# Designing a minibinder against a peptidase C51 domain

The target is a peptidase C51 domain-containing protein from Pseudomonadota.

Target sequence: MPVDAAAVAKLQQACDKAAALYPNSCSHSVWYVIQQYLPNQPWMNANALMDHVQGQRHWRSVPASQVGALARGGALIVGGKKESGHGHVIVVYPGPDKAAGGYSYTRGGKTETLRTRGSYPPAMSTSLGGWPGARSKGDKTIWDPWASDAKFAQVTFWQLVQ

Starting minibinder: MSEELRRLYRSLTPEQRRFLRRKMRENRELIASLSSAEERLDFMQQIISAWKWANGEDDDDYFN

Modelled complex:
Amino acid sequence: MPVDAAAVAKLQQACDKAAALYPNSCSHSVWYVIQQYLPNQPWMNANALMDHVQGQRHWRSVPASQVGALARGGALIVGGKKESGHGHVIVVYPGPDKAAGGYSYTRGGKTETLRTRGSYPPAMSTSLGGWPGARSKGDKTIWDPWASDAKFAQVTFWQLVQ
Amino acid sequence: MSEELRRLYRSLTPEQRRFLRRKMRENRELIASLSSAEERLDFMQQIISAWKWANGEDDDDYFN
Repeated sequence: MPVDAAAVAKLQQACDKAAALYPNSCSHSVWYVIQQYLPNQPWMNANALMDHVQGQRHWRSVPASQVGALARGGALIVGGKKESGHGHVIVVYPGPDKAAGGYSYTRGGKTETLRTRGSYPPAMSTSLGGWPGARSKGDKTIWDPWASDAKFAQVTFWQLVQ
Repeated sequence: MSEELRRLYRSLTPEQRRFLRRKMRENRELIASLSSAEERLDFMQQIISAWKWANGEDDDDYFN
């Protein structure tokens, strides 16, 4: 894939600004990034956005194994998983693959550690919740928000294609 | 104010309401920028999901 430095810079800058503007809302940060490419994109919550991209010709499904290389080439890739309550959405951040995990978190009054594991592309992800894996400015990976191989297998990725 | 927002708030325990109010204050600028009741309802529901996760409730799937 040819590298388009301007496309990579645009994607990186959009993600950086989205995470700064919307650190506590995944749907708003992803919506902000999309608006840099599609200025008329309305805000949708995470579940609705995942339904929307699935139904649109200008979004194509891409396998998780390809999203890192595509983002390093400057492609806008939205990832997400619907939930019965609130889903979660991210943007694949351009950069080299890196280990997931490697941080501690507190839940139910107990501190636990998620050990480093695997190798995955970086992600832009924002979240209100306490799970640190859902907060990434490219420092964490596309796997970290879900922190489970079973849940990650259900995440789908969609590239903006024109 | 939507009836869904009022219904959600009334359904919460005192502890959940206190957490909700605190998170709403912490995110005052974001909330002021939201243009619709739908966005505000979604944000409030995410706060409640965050409370449930932090307190070891049954739902591990909400990482927002």

Every structure and binding outcome here comes from calculation, not experiment.

## Round 1

Problem: What happens when we change the binder's glutamine 46 to glutamate, in helix 3, and aspartate 60 to threonine, in the tail?

Solution: Predicted affinity is about the same, so the starting design remains the parent. Glu46 still rests against target His86 and adds a hydrogen bond to the backbone of target Leu128. However, binder residues 60 and 61 lose their salt bridges to target Arg107 and Lys151. The gains and losses may cancel.

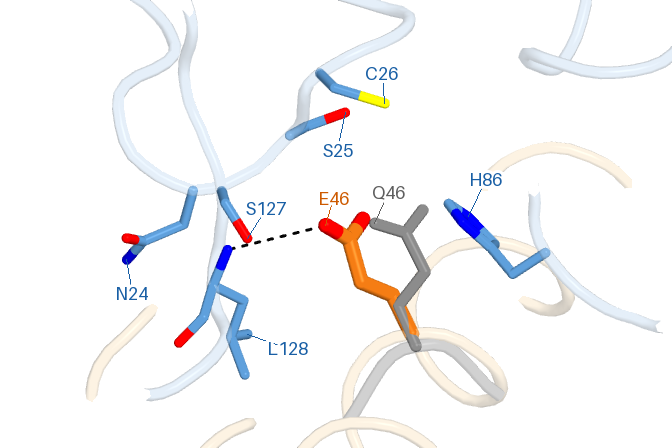
Glutamine 46 to glutamate near target His86 and Leu128, with the old side chain gray, the new one orange and target residues blue. These views use one predicted model apiece and draw its polar contacts as dashes; the description keeps to bonds found in a majority of the models.

## Round 2

Problem: How does the binder fare with tryptophan 53 to glutamate, in helix 3?

Solution: The substitution is expected to hurt and is dropped. Trp53 lies against the target's Tyr105, Arg107, Gly130 and Trp131, while the glutamate variant cannot be placed reliably. A small, charged side chain probably cannot replace that broad aromatic surface, even with an arginine nearby.

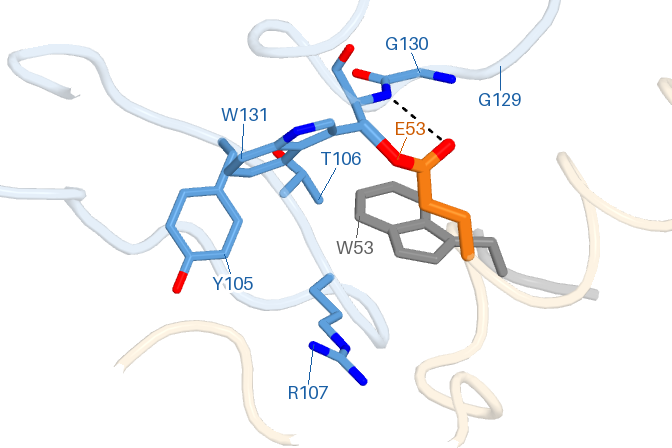
Tryptophan 53 to glutamate, with target Tyr105, Arg107 and Trp131.

## Round 3

Problem: What about aspartate 61 to proline with tyrosine 62 to phenylalanine, both in the tail?

Solution: The pair comes out ahead in the prediction and gives us a new parent. Pro61 gives up a salt bridge to target Lys151 but removes a negative charge beside target Glu83. Phe62 loses tyrosine's hydrogen bonds to target Ser84 and Gly85 and only grazes Trp131 and Pro145. Binder Asp58 and Asp59 now engage target Arg107. Less repulsion and a rearranged tail may explain the gain, though neither substitution can be credited alone.

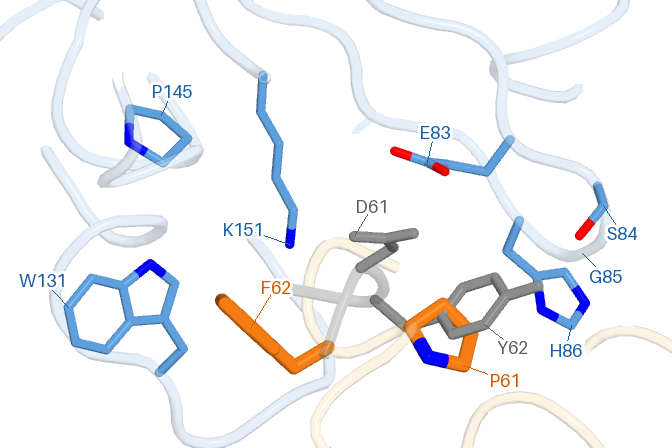
Aspartate 61 to proline and tyrosine 62 to phenylalanine, with target Glu83, Ser84, Trp131 and Lys151.

## Round 4

Problem: Suppose we combine tryptophan 53 to phenylalanine with phenylalanine 63 to arginine, in the tail. What follows?

Solution: Predicted affinity is lower, and the parent stays. The binder shifts, and the smaller ring at 53 keeps target Arg107, Gly130 and Trp131 but loses Tyr105. The parent's Phe63 nestles among target His88, Trp131, Pro145 and Trp146, whereas Arg63 hardly reaches the target. Either loss could be responsible.

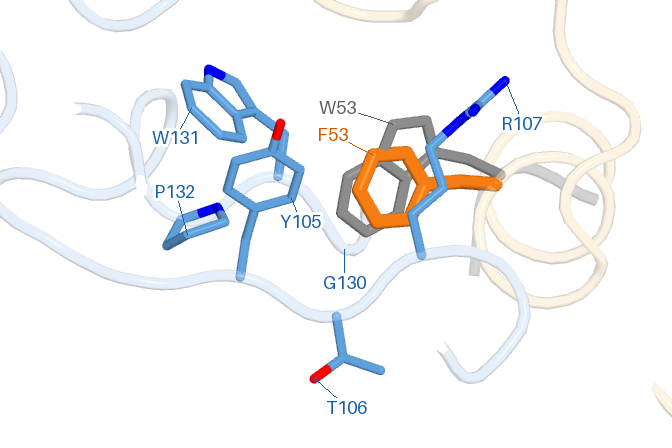
Tryptophan 53 to phenylalanine, with target Tyr105, Arg107 and Trp131.

## Round 5

Problem: What does tryptophan 53 to arginine do?

Solution: It is strongly disfavored by the calculation and is discarded. No dependable binding arrangement emerges. Arginine is long, but it lacks tryptophan's broad rings and would bring positive charge near target Arg107. With both charges faring poorly, this site appears to prefer an aromatic surface.

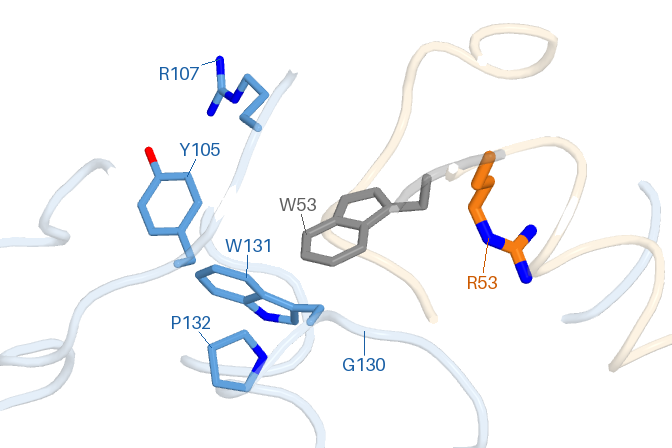
Tryptophan 53 to arginine, with target Tyr105, Arg107 and Trp131.

## Round 6

Problem: How does tryptophan 53 to phenylalanine fare alongside asparagine 55 to tyrosine, also in helix 3?

Solution: This pair falls far behind in the prediction, leaving the parent unchanged. The parent's Asn55 only brushes target Gly108. The variant's placement is too uncertain to interpret, so we cannot divide the blame between a smaller ring at 53 and added bulk at 55.

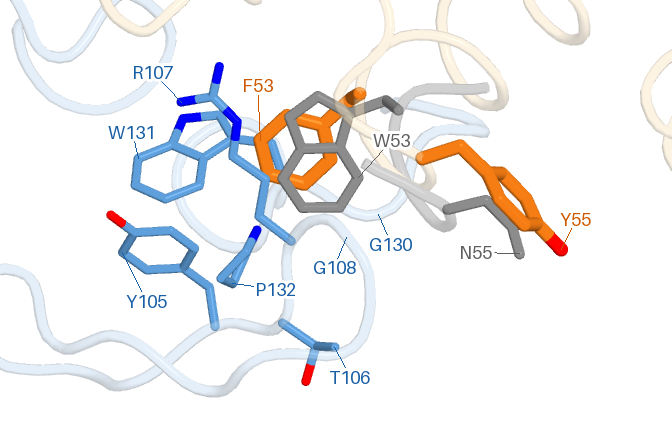
Tryptophan 53 to phenylalanine and asparagine 55 to tyrosine, with target Arg107, Gly108 and Trp131.

## Round 7

Problem: What should we expect from phenylalanine 63 to alanine?

Solution: The substitution is expected to help and is carried forward. Ala63 abandons the pocket formed by target His88, Trp131, Pro145 and Trp146 and sits loosely near Glu83. Binder Glu39 and Ser49 gain hydrogen bonds to target His28 and His86, respectively, while binder Asp42 loses its bond to His86. Removing the ring may let the tail settle differently, with neighboring Phe62 taking over the pocket.

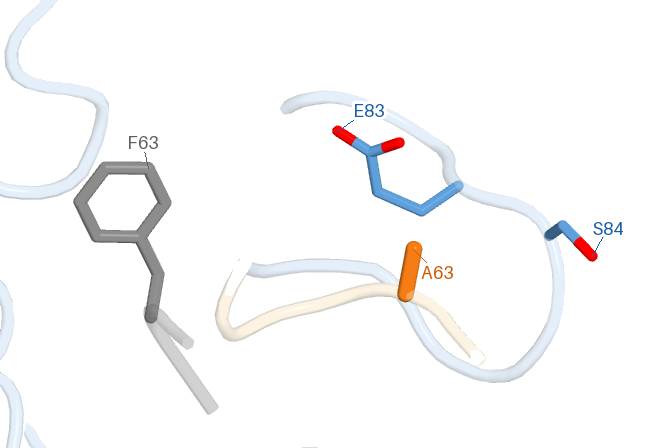
Phenylalanine 63 to alanine near target Glu83 and Ser84, with the old binder laid onto the new pose.

## Round 8

Problem: What is the effect of aspartate 60 to glutamine?

Solution: Predicted affinity is much lower, so we keep the parent. Gln60 touches target Glu83 without aspartate's like charge, which ought to be welcome. But binder Phe62 loses its backbone hydrogen bond with target Gly87, and binder Ser49 lets go of target His86. These losses may outweigh both the charge relief and the new contacts elsewhere.

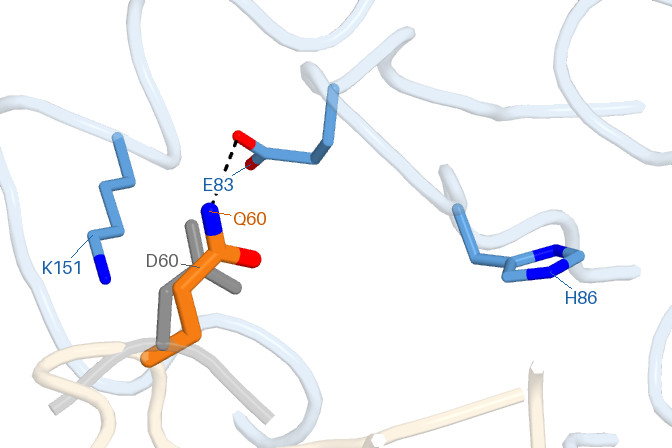
Aspartate 60 to glutamine, with target Glu83, His86 and Lys151.

## Round 9

Problem: Turning to helix 2, what does leucine 30 to phenylalanine do?

Solution: The calculation favors it, and the variant becomes the parent. Leu30 touches target Tyr22, while Phe30 keeps that contact and extends to Ser25 and His28. The larger, flat ring probably covers this partly aromatic patch more completely.

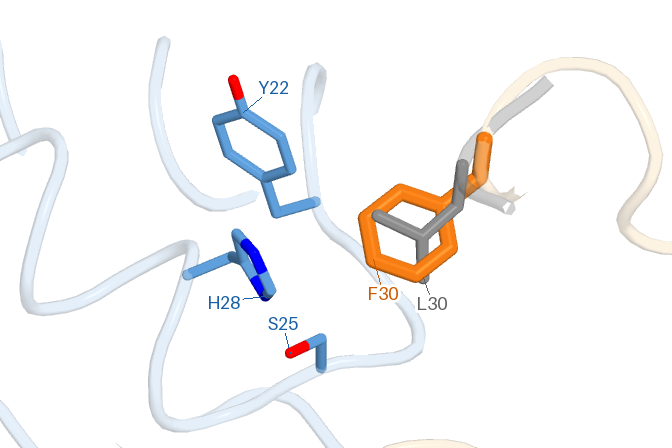
Leucine 30 to phenylalanine, with target Tyr22, Ser25 and His28.

## Round 10

Problem: What about alanine 50 to leucine, in helix 3?

Solution: It comes out behind in the prediction and is not kept. Ala50 lightly touches target Leu128 and Gly129, and Leu50 presses more fully against both. The added contact does not explain the result, though leucine may be too bulky so close to the target's loop.

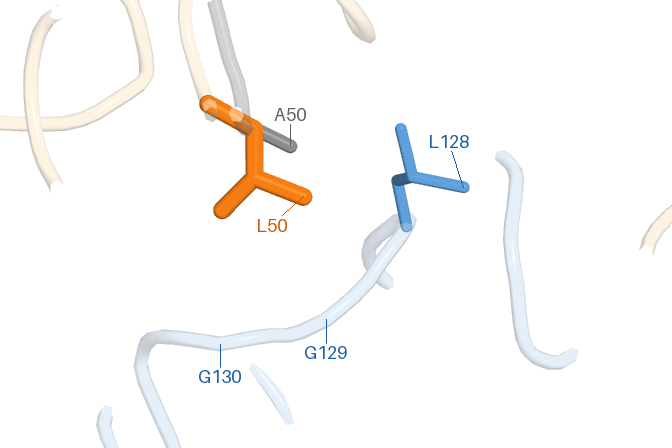
Alanine 50 to leucine, with target Leu128, Gly129 and Gly130.

## Round 11

Problem: How does aspartate 58 to serine, in the tail, affect the design?

Solution: Predicted affinity is higher, and serine joins the parent. Both residues hydrogen-bond to target Arg107 through their backbone, so this link needs no negative charge. Elsewhere, binder Ala50 settles against target Leu128, and the backbones of binder Asp59 and Phe62 gain hydrogen bonds to target Lys151 and His86, respectively. A small, neutral residue may help the acidic tail lie more comfortably.

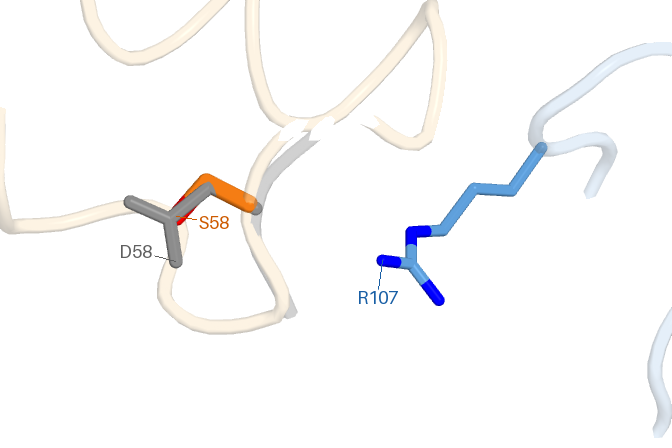
Aspartate 58 to serine, with target Arg107.

## Round 12

Problem: What follows from glutamate 39 to histidine, in helix 3, together with phenylalanine 62 to tyrosine?

Solution: The pair is expected to hurt badly and is set aside. His39 keeps contact with target Trp43 but loses glutamate's hydrogen bond and packing with target His28. Tyr62 stays in the pocket, adding a hydrogen bond to the backbone of target Pro145 while losing one to His86. Losing His28 is a plausible cause, but the two effects cannot be separated.

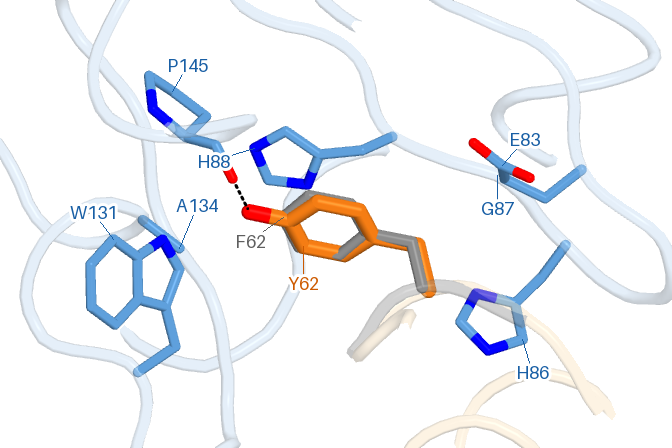
Phenylalanine 62 to tyrosine, with target His86, His88 and Pro145.

## Round 13

Problem: And phenylalanine 62 to asparagine?

Solution: It is disfavored by the calculation, so Phe62 stays. The ring contacts target Gly87, His88, Ala134, Pro145 and Trp146. Asn62 retains only His88 and Pro145 and loses the backbone links to target His86 and Gly87. Its new hydrogen bond to the Pro145 backbone apparently cannot make up for a poorly filled pocket.

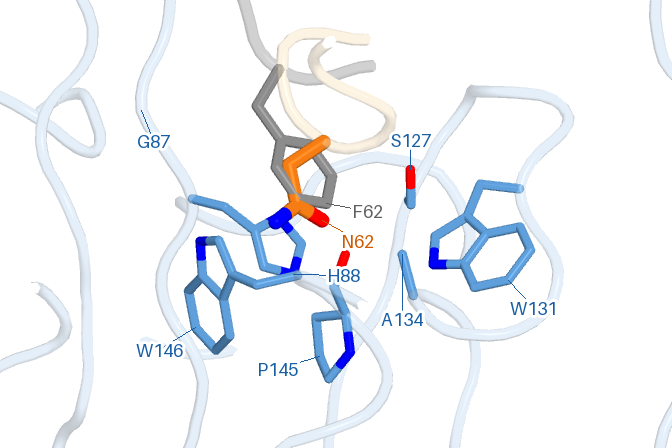
Phenylalanine 62 to asparagine, with target His88, Ala134, Pro145 and Trp146.

## Round 14

Problem: At the binder's C-terminus, what does asparagine 64 to glutamine do?

Solution: Predicted affinity is essentially unchanged, and the parent stands. Both residues form a backbone hydrogen bond with target Ser84, which probably explains the tolerance. Gln64 also touches target Gly85, while binder Asp42 and Phe62 lose links to target Asn45 and His86, respectively.

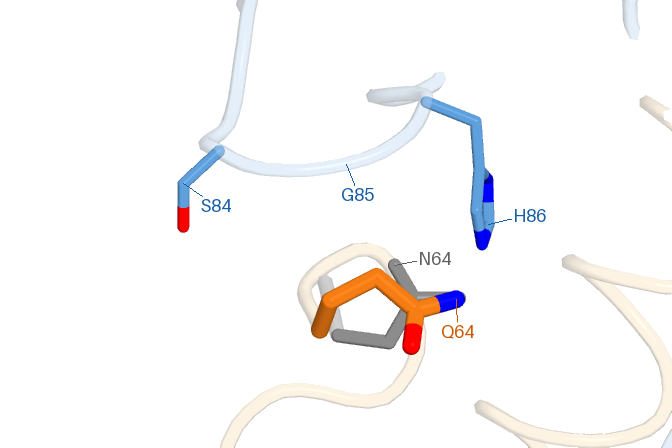
Asparagine 64 to glutamine, with target Ser84, Gly85 and His86.

## Round 15

Problem: What happens with serine 49 to glycine and tryptophan 53 to arginine, both in helix 3?

Solution: The variant lands far behind in the prediction and is dropped. The binder shifts, and neither new residue holds a lasting contact. Gly49 lacks the hydroxyl that bonds to target His86 and may loosen the helix, while Arg53 leaves the patch around target Trp131. Round 5 suggests arginine alone could account for the drop.

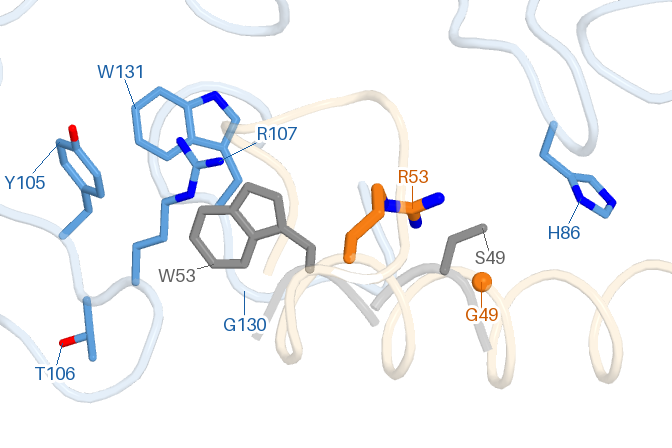
Serine 49 to glycine and tryptophan 53 to arginine, with target His86, Tyr105, Arg107 and Trp131.

## Round 16

Problem: What does phenylalanine 43 to tyrosine do in helix 3?

Solution: Predicted affinity is lower, so the parent is retained. Phe43 touches target Asn24 and Leu128, but Tyr43 keeps only Leu128, and binder Ala50 loses its own contact with that leucine. The added hydroxyl finds no hydrogen-bond partner on the target and may displace the ring.

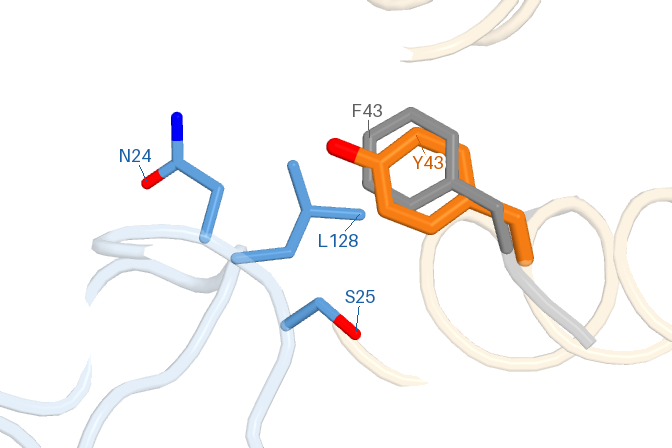
Phenylalanine 43 to tyrosine, with target Asn24, Ser25 and Leu128.

## What the predictions favor

The best design comes from round 11. It carries leucine 30 to phenylalanine, aspartate 58 to serine, aspartate 61 to proline, tyrosine 62 to phenylalanine and phenylalanine 63 to alanine. It comes out far ahead of the start in the prediction, with a confidently modelled interface.

Final minibinder: MSEELRRLYRSLTPEQRRFLRRKMRENREFIASLSSAEERLDFMQQIISAWKWANGESDDPFAN

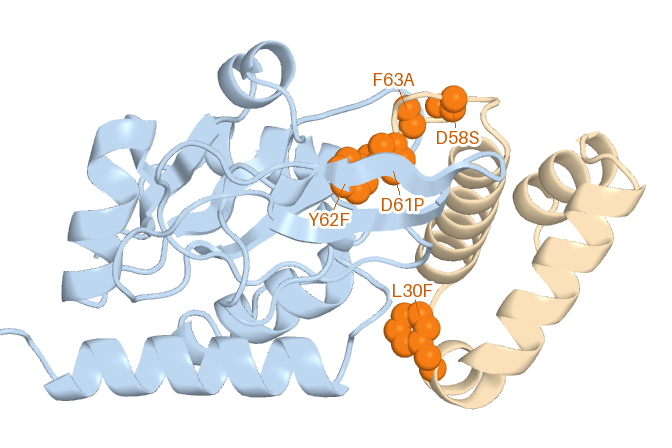
The final complex, with the target pale blue, the binder pale orange and side chains that differ from the start as orange spheres.

The predictions favor aromatic side chains at four binder positions. Trp53 covers target Tyr105, Arg107, Gly130 and Trp131, and every variant replacing it falls behind. Phe62 fills the pocket lined by target His88, Pro145 and Trp146. Phe30 spans target Tyr22 and His28, and Phe43 meets target Asn24 and Leu128.

Around these rings, the favored design pairs binder Glu39 with target His28, Ser49 with target His86, and Asp59 with target Arg107. It has small residues at binder positions 50, 58 and 63 and proline at 61, with the tail held largely by backbone hydrogen bonds.

The calculations argue against giving the binder a charge at 53, leucine at 50, tyrosine at 43, asparagine at 62 or glutamine at 60. An added contact or a relieved repulsion is not enough by itself, since the rest of the interface can lose more than that position gains.